Design review of a nanobody against Sporolactobacillus thioredoxin

The target was thioredoxin from Sporolactobacillus: MKAIESVEEFQKVISGPKTVIIKFETTWCPDCKRLNMYVDDIVKDFKFEWFSADRDKFPDLGKDYQVLGIPSLLAFKNGKKTAHLRADDQSPEEIRDYLKTIDA

The starting nanobody, numbered sequentially along its chain, was: QVQLQESGGGLVMTGGSLRLSCAVSGRTFKVKIVAWFRQAPGKEREFVSGMSLKYGETYSADSVKDRFTISRDKTKNTVYLQMNSLKPEDTAVYYCAAISLNIVNLLPRPDLYKYWGQGTQVTVSS

Predicted structure:
């Protein structure tokens, strides 16, 4: 999963016609570490583009999109947030259920 | 494995109040959002109010947000809908619904809710 390296890159990846999933996280977060143990298996089963964004590195992105808890899985299409899951206490099965609700 | 049971419906006069209850039982730790929906005759089921149980955040439809209040009692696993200043337009079957996802911006979508109660009738007369 590619990490977002700049705000300009973030704006570019969310503006496309295909749904992009942005995983907001931090390096210190225990719940983020738990998600990362199984997230790659989830990513390969869905036809979305995936990126990670460090909320400490990009605090304004976190504020702009109301990322109050981490990890969070936000869906974007055509520059607009279309779905938002707070994933800190979600099981792998529950995260898969969330992703099934999202249009590609 | 999650059961929802509504109570508190009935007949009330315009301007009156009712409090609906939704008792949550079974695997209650799975329940992340509880919401109230309503369905009037000939209309689609519409979102009324919802609550994140973990974060305590509440969301209400614009048509009711100044009159209806959602709340919970953690000790009883019960979510309430306090309905004040009732109008004939509030007449509907009210449903309690629950989901295991901490979804933020899709709460009004009834197709996301996995668990549903049987509904309770609220009738507001002139």
């Amino acid at each position: 999963m590619k990490a977002i390296e700049s705000v300009e890159e973030f704006q570019k990846v969310i503006s496309g016609p295909k749904t992009v999933i942005i995983k907001f996280e931090t390096t210190w977060c225990p719940d983020c570490k738990r998600l990362n143990m199984y997230v790659d298996d989830i990513v390969k089963d869905f036809k979305f583009e995936w990126f990670s964004a460090d909320r400490d590195k990009f605090p304004d992105l976190g504020k702009d999109y109301q990322v109050l808890g981490i990890p969070s899985l936000l869906a974007f299409k055509n520059g607009k947030k279309t779905a938002h899951l707070r994933a800190d206490d979600q099981s792998p099965e529950e995260i898969r259920d969330y992703l099934k609700t999202i249009d590609a | 494995q999650v059961q929802l049971q509504e109570s508190g419906g009935g007949l009330v006069m315009t301007g009156g109040s009712l409090r609906l209850s939704c008792a949550v039982s079974g695997r209650t730790f799975k329940v992340k959002i509880v919401a109230w929906f309503r369905q009037a005759p000939g209309k689609e089921r519409e979102f009324v109010s919802g609550m994140s149980l973990k974060y305590g955040e509440t969301y209400s439809a614009d048509s009711v947000k100044d009159r209806f209040t959602i709340s919970r009692d953690k000790t009883k696993n019960t979510v309430y809908l306090q309905m004040n200043s009732l109008k004939p337009e509030d007449t509907a079957v009210y449903y309690c619904a629950a989901i295991s996802l901490n979804i933020v911006n899709l709460l009004p979508r009834p197709d996301l809710y996995k668990y549903w109660g049987q509904g309770t009738q609220v009738t507001v007369s002139s």

Every structure and binding outcome described here was computed rather than measured.

Relative to the starting design, E57Y/S100R/N105Y made the predicted interaction much weaker. In CDR2, E57 had formed a salt bridge with target R86, which tyrosine only grazed. In CDR3, Y105 reached target K81 but gave up contact with A83 and a hydrogen bond to the H84 backbone. R100 gained a salt bridge with target E94, apparently too little to offset the losses. The starting sequence remained the working design.

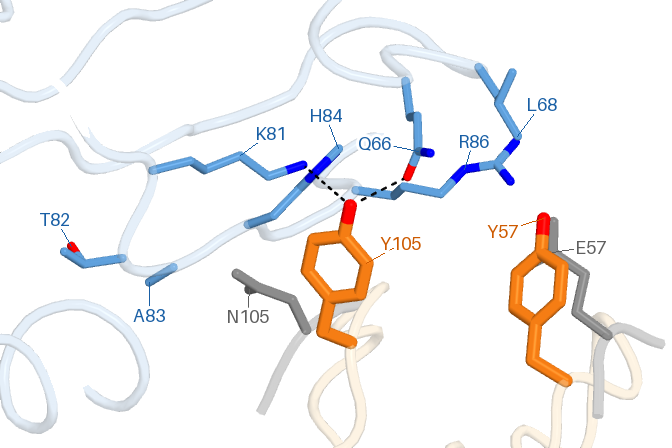
Binder substitutions N105Y and E57Y, with old side chains in gray, new ones in orange, and target residues including K81, H84 and R86 in blue. These views use one predicted model apiece and draw its polar contacts as dashes; a bond that most other predictions lack is treated as absent in the text.

With Y55E/V104Y present, the binder's modelled hold loosened greatly. Y104 kept valine's contacts with target H84 and R86. E55 replaced an aromatic contact against target R86 with a salt bridge, but binder E57 lost its own bridge to that arginine, and binder K54 now lay near its like charge. The new acid may simply have displaced an existing partner, although the bulk of Y104 could also have mattered. Neither substitution was kept.

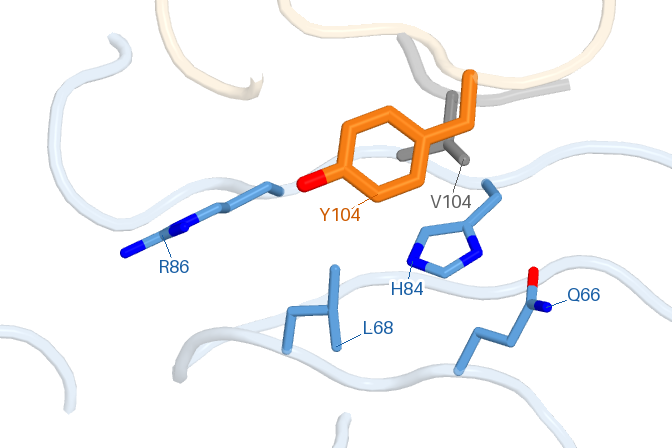
Binder V104Y beside target Q66, L68, H84 and R86.

Once D111I was made, the binder was predicted to grip more loosely than the working design. Neither aspartate nor isoleucine at this CDR3 position touched the target consistently, so the contacts did not explain the decline. The mutant was set aside.

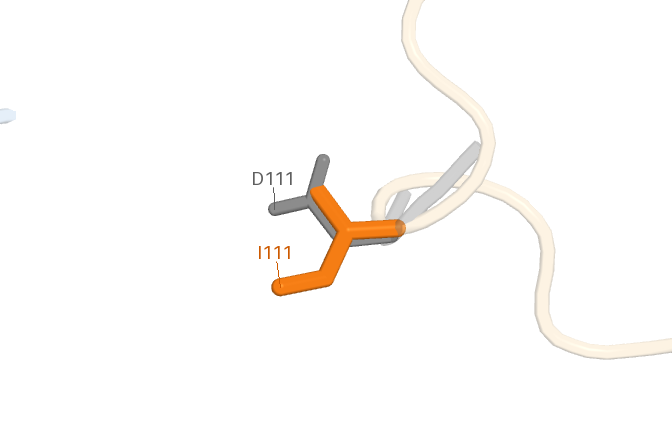
Binder D111I, with no target residue close enough to draw.

Introducing I99T raised the predicted affinity. This CDR3 position had no lasting target contact before or after, and binder L101 and I103 actually lost contacts with target L85 and Y98, respectively. A smaller, polar side chain may have suited the loop's conformation, but the contacts gave no direct explanation. I99T entered the working design.

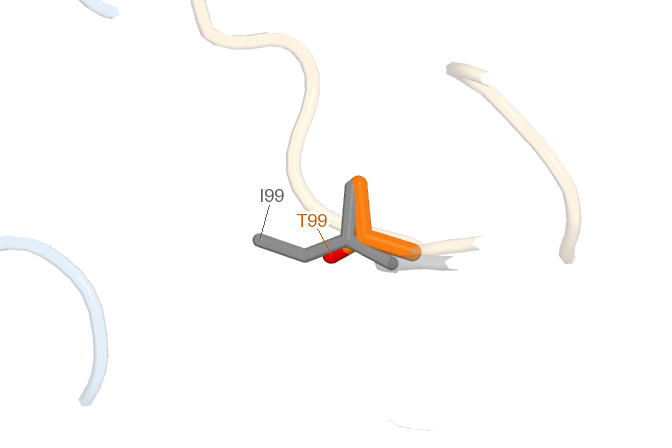
Binder I99T, with no target residue within drawing distance.

The computed verdict on S100T/V104I was detrimental. Each substitution added a methyl group and preserved the existing contacts: T100 still hydrogen-bonded to target Q90 and E94, and I104 still lay against target H84 and R86. Binder Y55 even gained a hydrogen bond to that arginine. The contacts left the decline unexplained, and the pair was dropped.

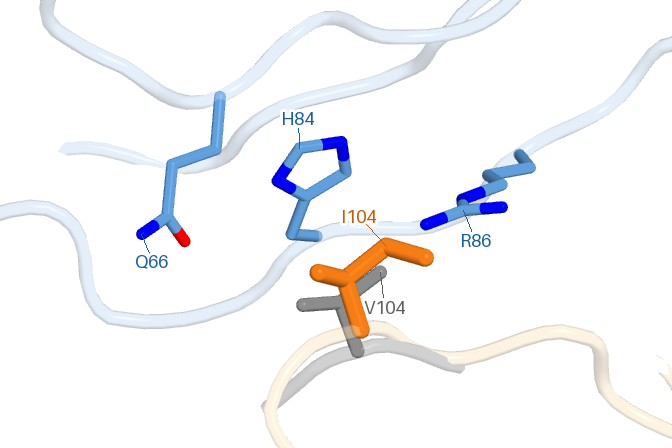
Binder V104I with target Q66, H84 and R86.

Compared with the working design, L101N/N102G made the predicted interaction far weaker. L101 had rested against target E94, while N102 had paired its backbone with that of target R86 and bonded to Q90. The mutant could not be placed reliably on the target, leaving its contacts unknown. Losing a hydrophobic side chain while adding a flexible glycine plausibly unsettled this stretch of CDR3. Both original residues stayed.

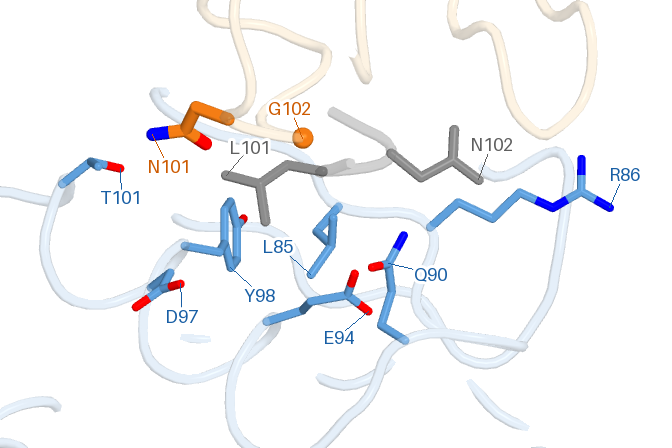
Binder N102G and L101N with target residues including L85, R86, Q90, E94 and Y98.

With K32D in place, the predicted hold loosened sharply. This CDR1 lysine had only brushed target D89 and Q90. Aspartate made a hydrogen bond to Q90 but put a negative charge beside D89, so repulsion from this acidic target loop was the likely cause. K32 was retained.

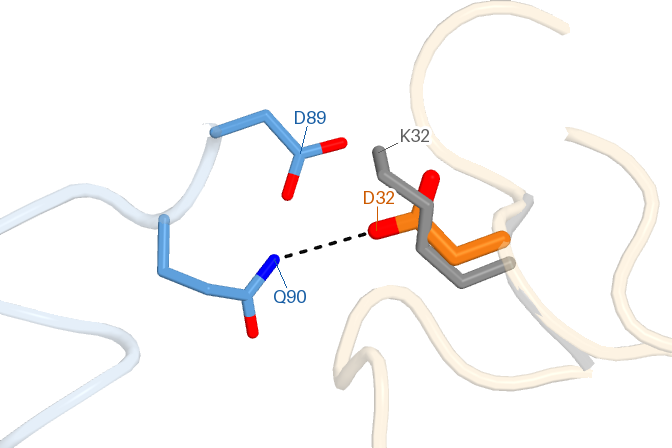
Binder K32D beside target D89 and Q90.

After E57S/S100D/N105P, the binder was expected to grip less tightly than the working design. S57 lost the salt bridge to target R86, and P105 lost asparagine's contacts with target T82 and A83. D100 kept the backbone hydrogen bond to target Q90 but brought its charge close to the acidic E94 and D97 on the target helix. Any of these could have contributed, and none was carried forward.

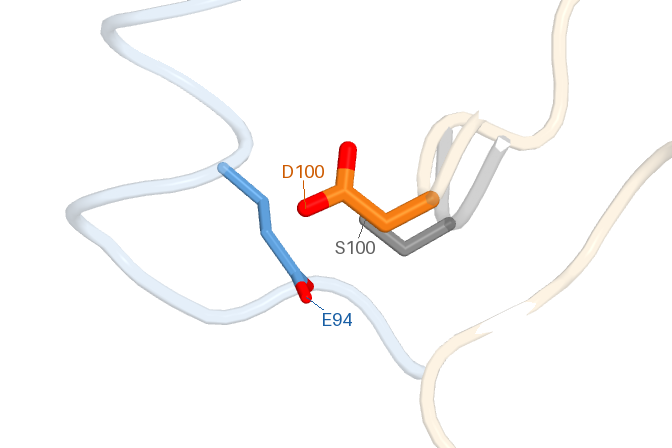
Binder S100D next to target E94.

Introducing D111I again, now alongside T99, left the predicted affinity about the same. This time isoleucine reached target T101. Binder I103 regained target Y98, while binder N105 exchanged its contact with target A83 for a hydrogen bond to Q66. The effect of D111I thus appeared to depend on the rest of the loop. The working design was unchanged.

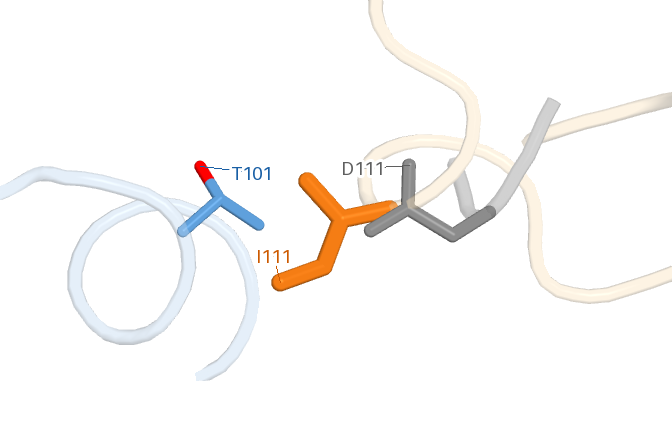
Binder D111I next to target T101.

For N105D/L106E/D111I, the computed verdict was beneficial. N105 had lain against target T82 and A83, whereas D105 formed a salt bridge with target K81. E106 kept leucine's contact with target A83, reached Y98, and hydrogen-bonded to both that tyrosine and the H84 backbone. I111 again touched target T101, and binder K32 gained a salt bridge with target D89. Since D111I alone had been neutral in this background, the acidic pair probably drove the gain, although their separate shares were unknown. All three joined the working design.

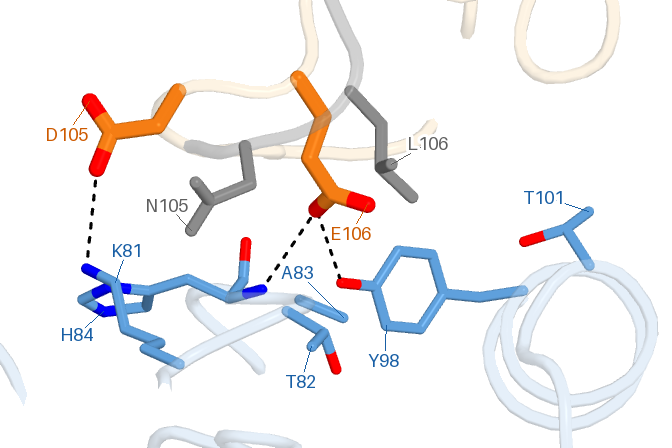
Binder L106E and N105D with target residues including K81, A83, H84 and Y98.

Against this working design, L101H/I111F made the modelled interaction much weaker. L101 had nestled among target L85, E94 and Y98, between strand and helix. Histidine touched D97 and Y98 instead, suggesting that a polar ring fitted this site poorly. F111 still touched target T101, but binder R109 lost its hydrogen bonds there, and binder S100 lost its bond to target E94. Either substitution could have been responsible, and both were discarded.

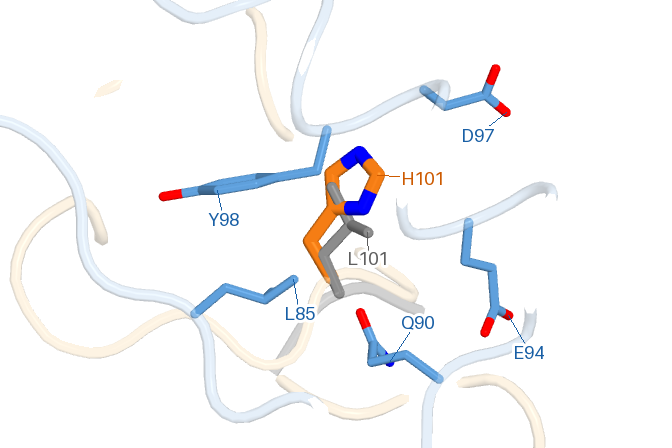
Binder L101H among target L85, Q90, E94, D97 and Y98.

With V104A present, the predicted hold loosened. Alanine preserved the backbone pairing and contact with target H84 but no longer reached R86, and binder K32 lost some contact with target D89. Valine's branched side chain therefore seemed to supply useful packing along the strand, and it was kept.

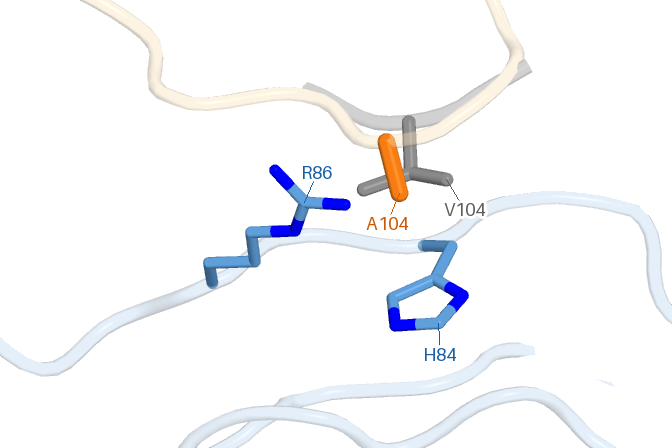
Binder V104A beside target H84 and R86.

Once N102Y/R109H was made, the modelled grip was far looser than that of the working design. Y102 retained asparagine's contacts with target R86 and Q90. H109, however, lost arginine's hydrogen bonds and packing at target T101, and binder I111 also came away from that residue. This pointed to lost support at the end of the target helix, without excluding a cost from the larger tyrosine. The mutant was rejected.

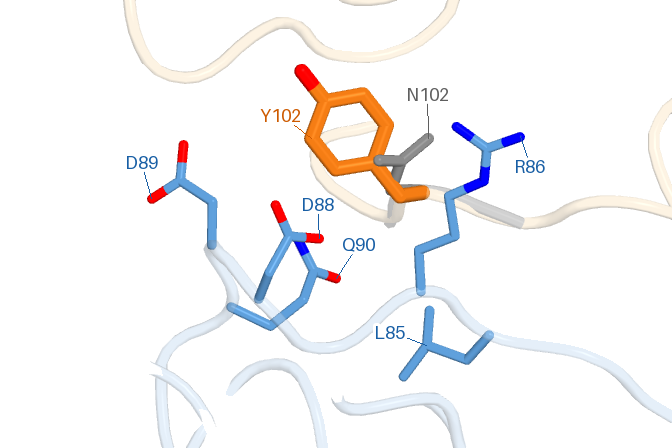
Binder N102Y with target L85, R86, D88, D89 and Q90.

Introducing I33V/T99R/I111D greatly lowered the predicted affinity. Binder positions 33, in CDR1, and 99 made no stable target contact in either form, while D111 gave up target T101. Binder E106 also lost its contact with target A83 and its hydrogen bonds to H84 and Y98. That suggested a shift in CDR3, attributable to no single substitution. The working design stood.

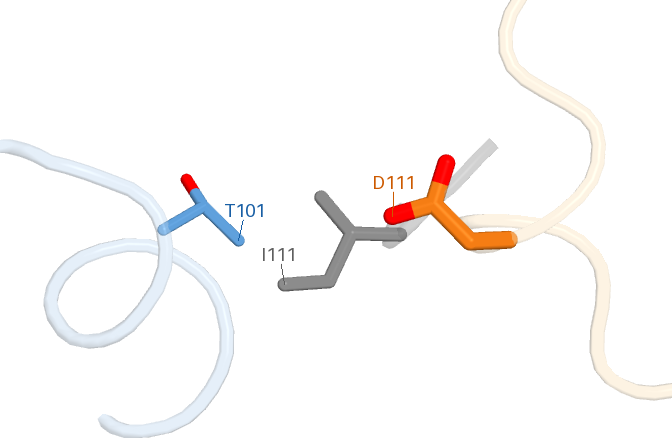
Binder I111D near target T101.

The prediction for I103V/P110E was favorable. V103 lay against target Y98 as isoleucine had, and position 110 had no persistent target contact as either proline or glutamate. The contacts did not account for the gain or show which CDR3 substitution supplied it. Both were carried forward.

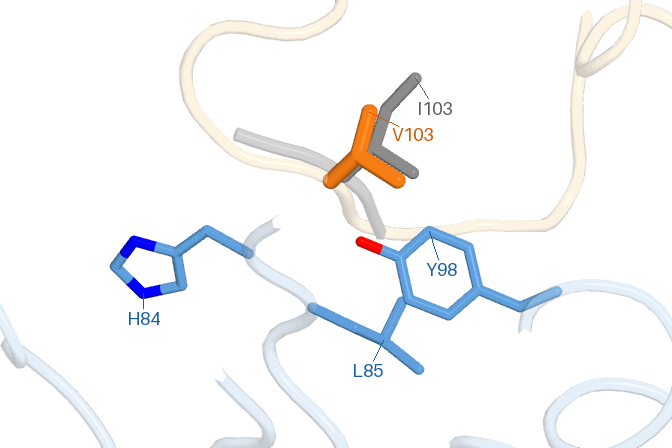
Binder I103V with target H84, L85 and Y98.

Relative to the working design, Y55G/I111H weakened the predicted interaction. Glycine removed the ring that had rested against target R86, and histidine failed to maintain isoleucine's contact with target T101. Either loss of packing could have explained the result, and neither substitution was adopted.

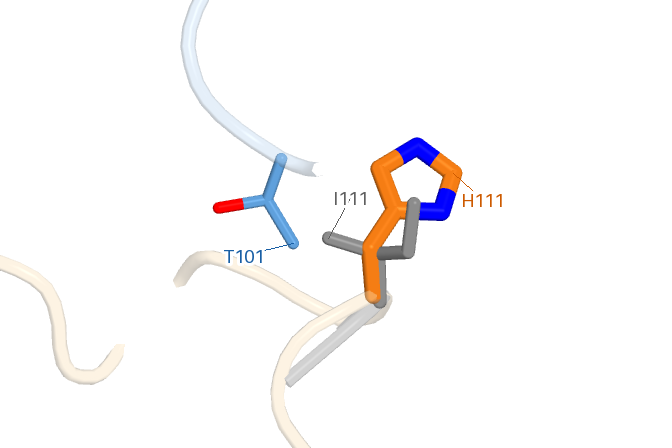
Binder I111H near target T101.

The best design overall carried I99T/I103V/N105D/L106E/P110E/D111I. Its interface was modelled with confidence, and it was predicted to bind far better than the starting nanobody. Its sequence was: QVQLQESGGGLVMTGGSLRLSCAVSGRTFKVKIVAWFRQAPGKEREFVSGMSLKYGETYSADSVKDRFTISRDKTKNTVYLQMNSLKPEDTAVYYCAATSLNVVDELPREILYKYWGQGTQVTVSS

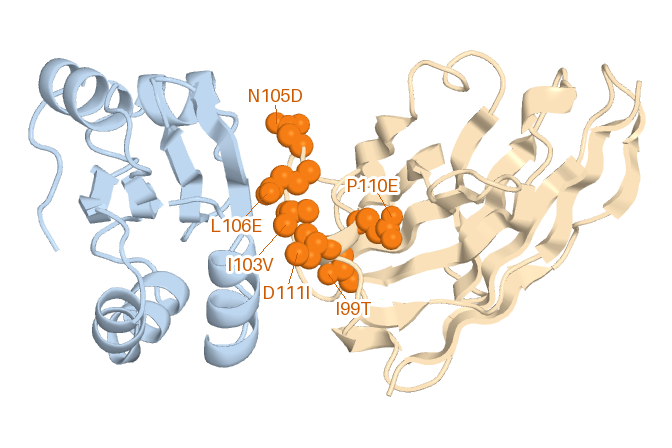
The final complex, with the target in pale blue, the binder in pale orange and side chains that differ from the start as orange spheres.

The predictions favored a CDR3 that paired its backbone with the target strand, through binder N102 at target R86 and binder V104 at target H84. Moderate aliphatic side chains suited this core: leucine at binder 101 between strand and helix, valine at 103 against target Y98, and valine at 104. Further along, the preferred design placed acidic D105 by target K81 and E106 within hydrogen-bonding reach of target H84 and Y98. The target helix was met by a small hydroxyl from binder S100 at E94, a positive charge from binder K114 at D97, and binder R109, I111 and L112 around T101. Threonine was favored at binder 99 despite making no steady contact.

Outside CDR3, the models favored keeping binder lysines 32 and 54 opposite target D89 and D88, and the binder's aromatic Y55 and acidic E57 at target R86. The clearest things to avoid were an acid at binder 32 and shrinking binder 104 to alanine. Evidence from combined substitutions also argued, less specifically, against polar residues at binder 101, an acid at 100, extra bulk at 104, and replacing Y55, E57, N102 or R109.